# A nanobody against an Amphi-Trp domain-containing protein, swap by swap

A phenylalanine sat at the very end of the target, a bacterial Amphi-Trp domain-containing protein, and formed part of the site examined here. All structures and effects on binding were computed, and none was measured.

Target sequence: MTPERWETIKQSVKKQFKVEEEGAEDLLVETGEGSVKQGEAEFVIFESPLGRLKLQLQKKPKLEEKKFHYSHQQGKGARVEYKFSEDEIVLTFKAYKWDDAQDEWKEMDADKFSNF

Starting nanobody: QVQLVESGGGSVQAGGSLRLSCAASGTTDDIMVLGWFRQAPGKEREGVAALRLFPLKTYYADSVKGRFTVSLDNAKNTVYLQMNSLKPEDTALYYCAAGESVSNPDDIFENYDYWGQGTQVTVSA

Residues are numbered sequentially along each chain, not by an antibody scheme. The starting nanobody, which had no reliable pose on the target, was the first running best.

## The CDR2 and CDR3 loops

The first design was R52K+L56G in CDR2, where no contacts could be assigned to the binder's Arg52 or Leu56. Predicted affinity fell. The variant also lacked a dependable pose, so contacts could not explain the loss.

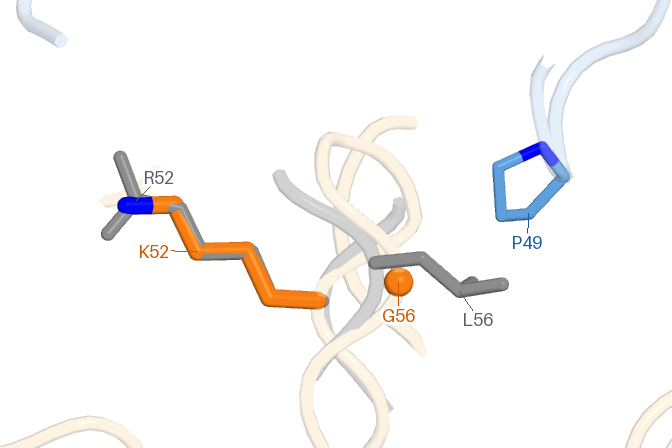
R52K+L56G near target Pro49, with the old binder laid onto the new pose, old side chains in gray, new ones in orange and target residues in blue. Each close-up shows one of several predicted models, with close polar atoms joined by dashes; the text counts only contacts that most of the models share.

P55L replaced a CDR2 proline whose partners were likewise unknown. The swap lowered predicted affinity. Placement stayed uncertain, but proline restricts the backbone, so the loop may have lost a useful shape.

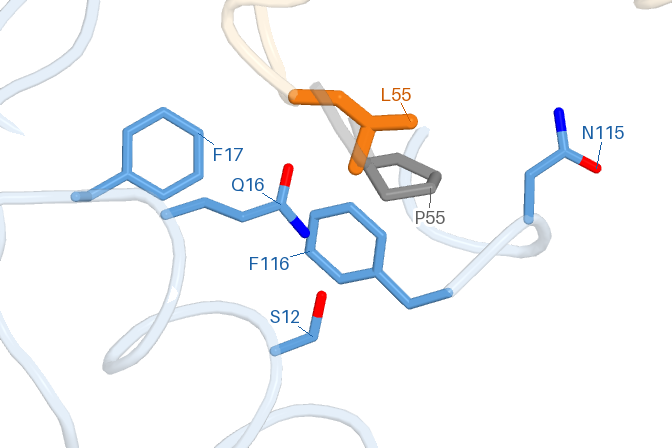
P55L with target Ser12, Gln16, Phe17, Asn115 and Phe116.

F54Y added a hydroxyl to the binder's Phe54, again with no known contacts. Predicted affinity dropped. No clear pose emerged, though one possibility is that this position prefers a wholly nonpolar ring.

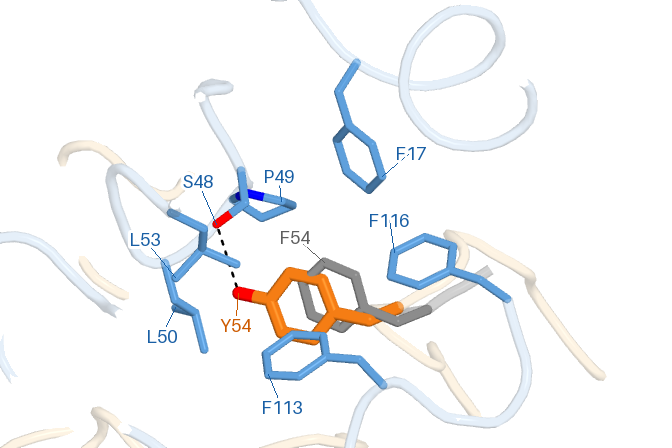
F54Y with target residues including Phe17, Leu50, Phe113 and Phe116.

E100D shortened an acidic CDR3 side chain with no assigned partner. Predicted affinity was essentially unchanged, and the start remained the running best. The charge was preserved and the pose was still unresolved.

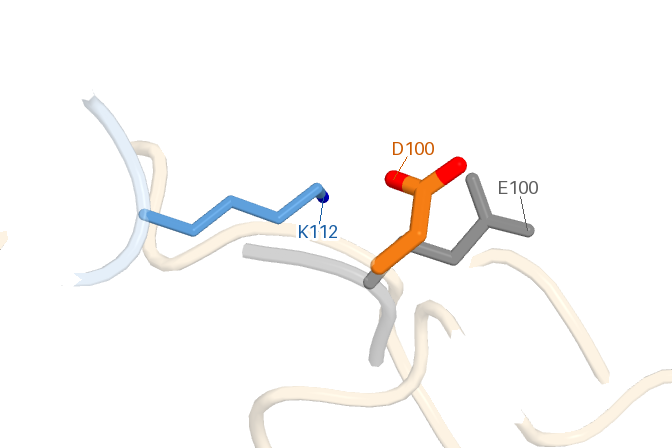
E100D beside target Lys112.

## Around target Leu50, Lys97 and Phe116

I31P put proline into CDR1 in place of Ile31, whose contacts were undefined. Predicted affinity rose sharply, and this became the running best. The nanobody now had a well-defined pose, in which Pro31 only grazed target Leu50. So light a contact seems too little to explain the gain, and proline more likely held CDR1 in a shape that let its neighbors engage.

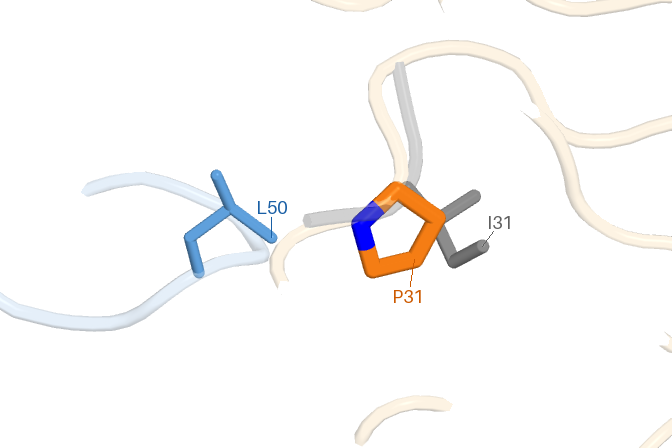
I31P beside target Leu50.

F54M+L56S changed two CDR2 residues. The binder's Phe54 had nestled among target Phe17, Phe46, Ser48, Leu50, Leu53, Phe113 and Phe116, while Leu56 had a backbone hydrogen bond to target Gln16. A steep fall in predicted affinity followed, and the pose became unreliable. Flexible methionine may have filled that aromatic pocket less well than a flat ring, although the serine could share the blame.

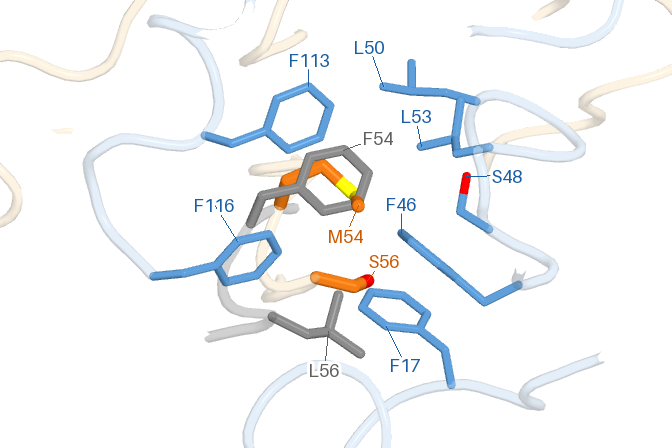
F54M+L56S with target residues including Phe17, Phe46, Phe113 and Phe116.

D30N+L53Y+S103T altered all three binder loops. Asp30 had formed a salt bridge with target Lys97, rested against Met108 and made a backbone hydrogen bond to Lys112. The binder's Leu53 had lain against target Pro49 and Leu50, and its Ser103 had hydrogen-bonded to target Asn115. Predicted affinity rose, and all three swaps were carried forward.

Asn30 hydrogen-bonded to target Lys97 and touched Leu50 and Met108, Tyr53 kept the leucine's partners, and Thr103 just brushed target Asn115. Tyrosine's broad ring may have covered the target's proline and leucine better, but this design alone could not assign the credit.

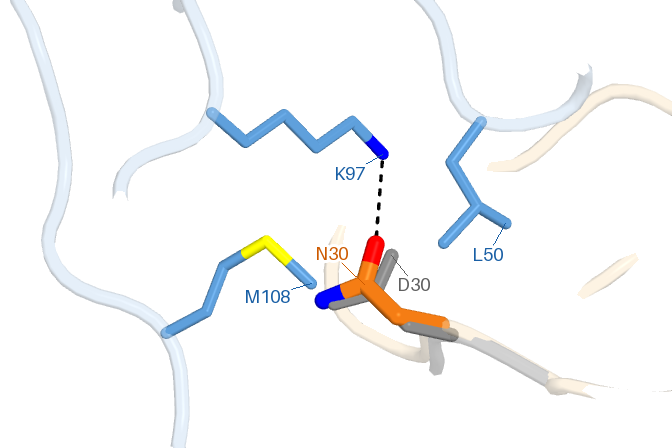
The D30N swap with target Leu50, Lys97 and Met108.

In P55Y+S101G, the binder's Pro55 had leaned on target Phe116, and Ser101 in CDR3 had made glancing contact with target Asn115. Predicted affinity fell heavily, leaving no trustworthy pose. Removing a proline and adding a glycine could each loosen a loop, and the first explanation would agree with P55L.

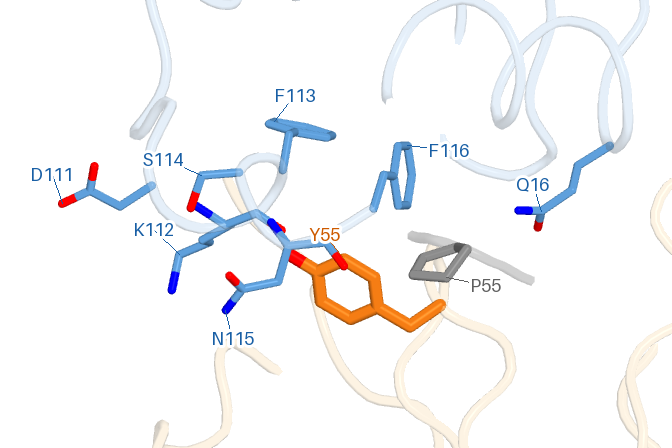
The P55Y swap with target Gln16 and the stretch from Asp111 to Phe116.

N30D+T103S restored two original binder residues. Asn30 had been hydrogen-bonded to target Lys97 and in contact with Leu50 and Met108, while Thr103 had skimmed target Asn115. Predicted affinity went up, giving a new running best.

Asp30 regained its salt bridge with target Lys97 and its backbone hydrogen bond to Lys112, and lay against Met108 and Lys112. Ser103 touched target Asn115 only lightly, while the binder's Arg52 gained a hydrogen bond to that residue's backbone. A negative charge plausibly suited the nearby lysines, though the two reversions were not separated. This design differed from the I31P design only by L53Y, so its advantage over that one belonged to the tyrosine.

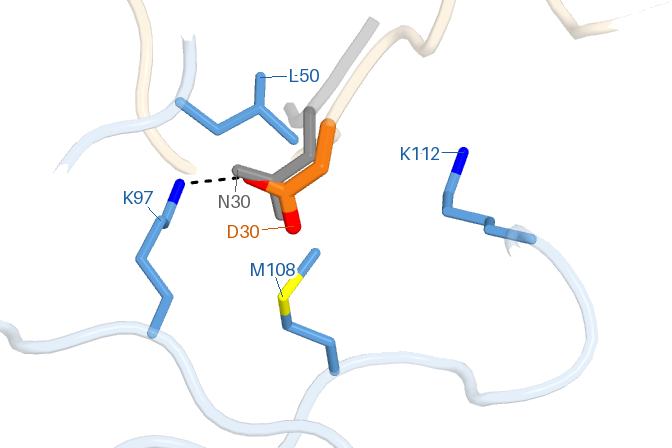
The N30D swap with target Leu50, Lys97, Met108 and Lys112.

## The aromatic pocket and the target's tail

R52I+L56G replaced the binder's Arg52, bonded to the backbone of target Asn115, and its Leu56, which now rested on target Gln16 and Phe17 besides making its backbone hydrogen bond. The pair sent predicted affinity far down, and the nanobody could no longer be placed reliably. Isoleucine cannot make a side-chain hydrogen bond, and glycine offers no side chain for packing, so either could have contributed.

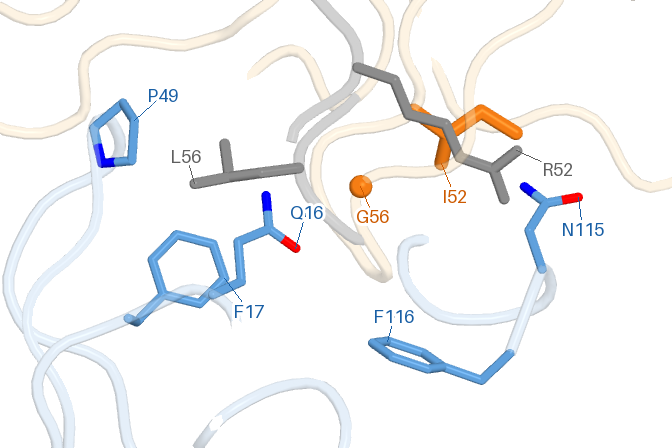
R52I+L56G with target Gln16, Phe17, Pro49, Asn115 and Phe116.

Y53V+F54L exchanged adjacent CDR2 rings for aliphatic side chains. Tyr53 had covered target Pro49 and Leu50, and Phe54 had occupied the aromatic pocket. Predicted affinity dropped steeply, with no dependable pose to inspect. Both replacements were hydrophobic, which suggests that size and shape mattered at one or both positions.

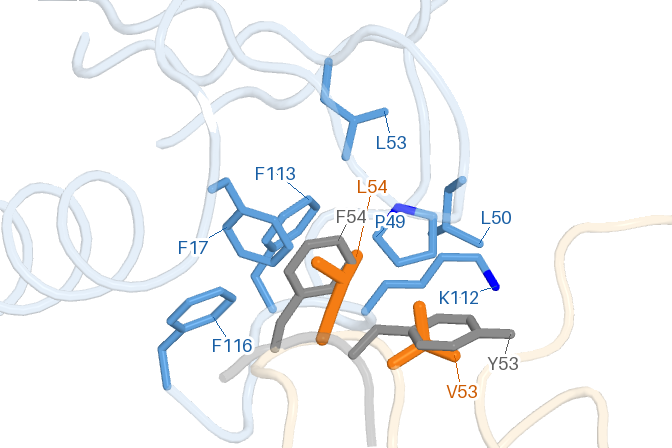
Y53V+F54L with target residues including Phe17, Pro49, Leu50 and Phe113.

V102I enlarged a CDR3 valine that had only just reached target Asn115. The result was a fall in predicted affinity. Ile102 made a backbone hydrogen bond to Asn115, but the binder lost Asp30's packing against target Lys112, Met32's against target Phe113, and Glu100's salt bridge with target Lys112. The extra bulk may have shifted the nanobody, costing more elsewhere than it gained locally.

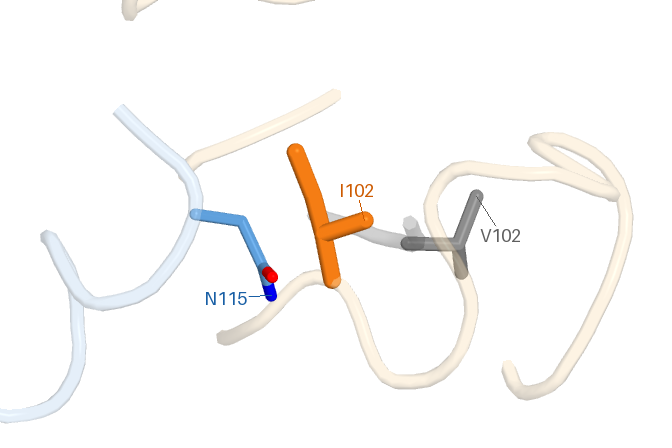
V102I beside target Asn115.

R52H changed only the binder arginine that reached the backbone of target Asn115. Predicted affinity held about level, and the running best kept its arginine. His52 had no persistent target contact, while the binder's Ser101 picked up a hydrogen bond to target Asn115. The arginine's bond was apparently either dispensable or offset by the new one.

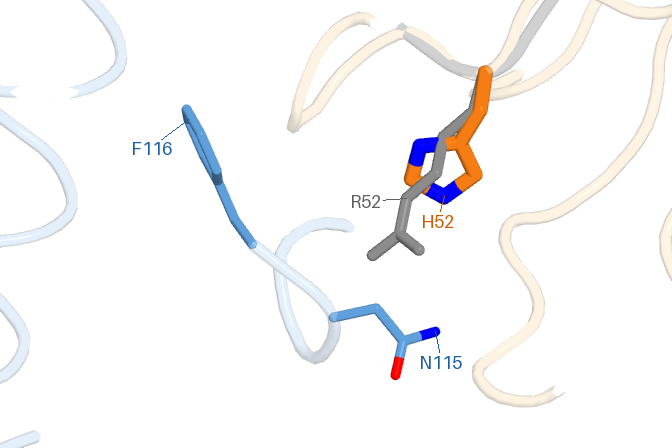
R52H with target Asn115 and Phe116.

## CDR1 and target Lys112

D29Y+D30F+P31I rewrote consecutive CDR1 positions. Asp29 had formed a salt bridge with target Lys112, Asp30 had paired with target Lys97 while contacting Met108 and Lys112, and Pro31 had grazed target Leu50. Predicted affinity plunged, and the pose became uncertain. Aromatic rings cannot replace those charge pairs, but undoing I31P might have been enough by itself.

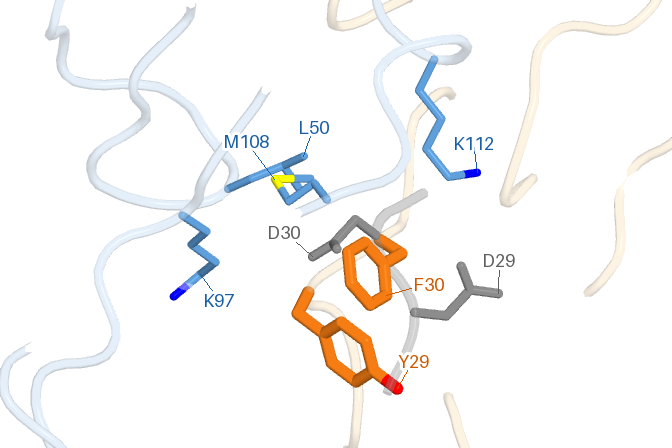
The D29Y and D30F swaps with target Leu50, Lys97, Met108 and Lys112.

M32Q put an amide in place of the binder's Met32, which had been tucked against target Leu50, Lys112 and Phe113. This single swap cut predicted affinity sharply and left no reliable pose. Glutamine is about as long as methionine, so the likely problem was a polar tip against a largely nonpolar surface.

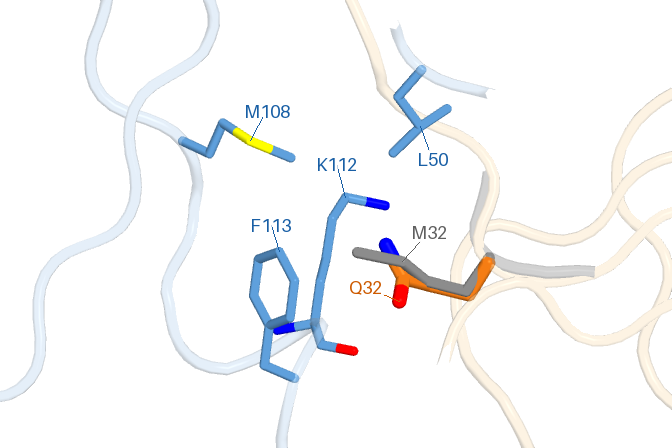
M32Q, with the variant laid onto the earlier design's pose, near target Leu50, Met108, Lys112 and Phe113.

## The edges of the pocket

R52I+P55L changed the CDR2 residues that met the target's tail, Arg52 at the Asn115 backbone and Pro55 at Phe116. Predicted affinity fell a long way, and no clear pose remained. P55L had already been unfavorable alone, which made it a plausible cause, but isoleucine at position 52 was never tested separately.

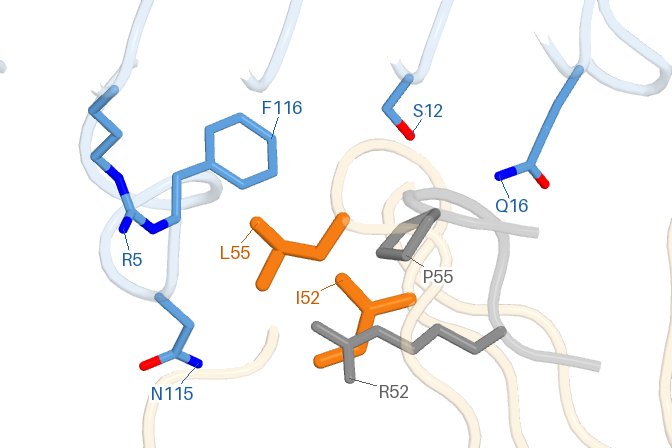
R52I+P55L with target Arg5, Ser12, Gln16, Asn115 and Phe116.

D29M+L56F replaced the binder's Asp29, a salt-bridge partner of target Lys112, and its Leu56, which had lain against target Gln16 and Phe17. There was a large fall in predicted affinity.

Met29 found no lasting partner. Phe56 kept the backbone hydrogen bond to target Gln16 but now packed against Pro49. The binder's Asn74 and Pro105 gained contacts with target Pro49 and Asn115, respectively, while the same Asp30, Met32 and Glu100 contacts lost with V102I disappeared again. The nanobody seems to have shifted away from target Lys112 and Phe113, through the missing charge, the larger ring or both.

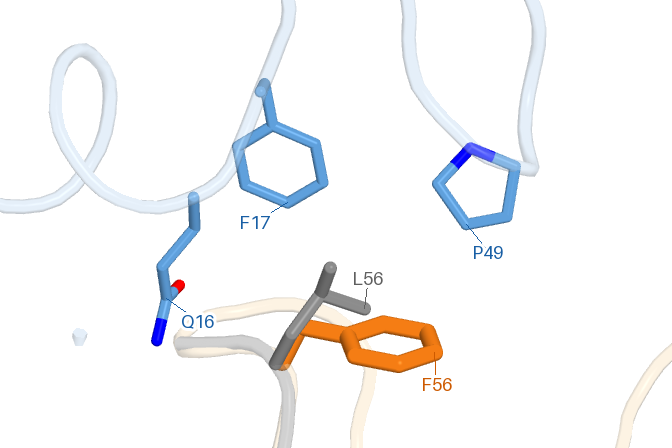
The L56F swap with target Gln16, Phe17 and Pro49.

## The whole interface

The best design overall came from the N30D+T103S step and differed from the start by just I31P+L53Y. Its predicted affinity was far higher, and its modelled interface was well defined.

Final nanobody: QVQLVESGGGSVQAGGSLRLSCAASGTTDDPMVLGWFRQAPGKEREGVAALRYFPLKTYYADSVKGRFTVSLDNAKNTVYLQMNSLKPEDTALYYCAAGESVSNPDDIFENYDYWGQGTQVTVSA

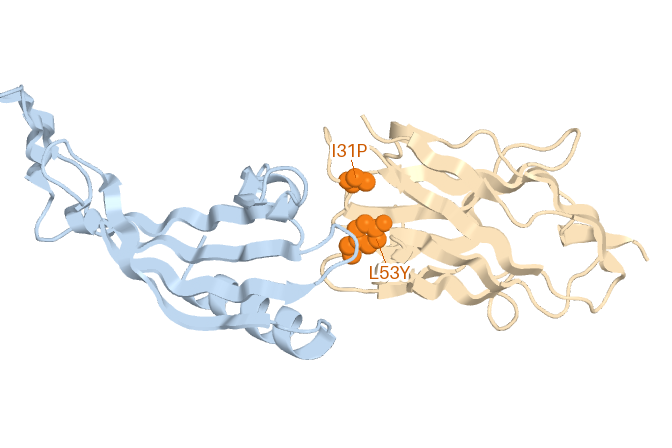
The final complex, with the target in pale blue, the binder in pale orange and the I31P and L53Y side chains as orange spheres.

The predictions favored a hydrophobic center made of the binder's Phe54 in the target's phenylalanine-rich pocket, Tyr53 over target Pro49 and Leu50, and Met32 against target Leu50 and Phe113. At the edges, the binder's Leu56 met target Gln16 and Phe17, and framework Leu72 met target Pro49. Prolines were favored at binder positions 31 and 55, probably for loop shape.

Beside that center, the favored design placed acidic side chains against the target's lysines: Asp30 at Lys97, and Asp29 and Glu100 at Lys112. No single swap isolated the value of those charges. Binder position 52 was more forgiving, accepting histidine about as well as arginine.

The clearest changes to avoid, by these predictions, were added polarity at binder positions 32 and 54, loss of Pro55 and extra bulk at 102. Removing the CDR2 rings or replacing Leu56 also looked unfavorable, though only in combined swaps. New contacts at the rim were a poor trade when the hold on target Lys112 and Phe113 loosened with them.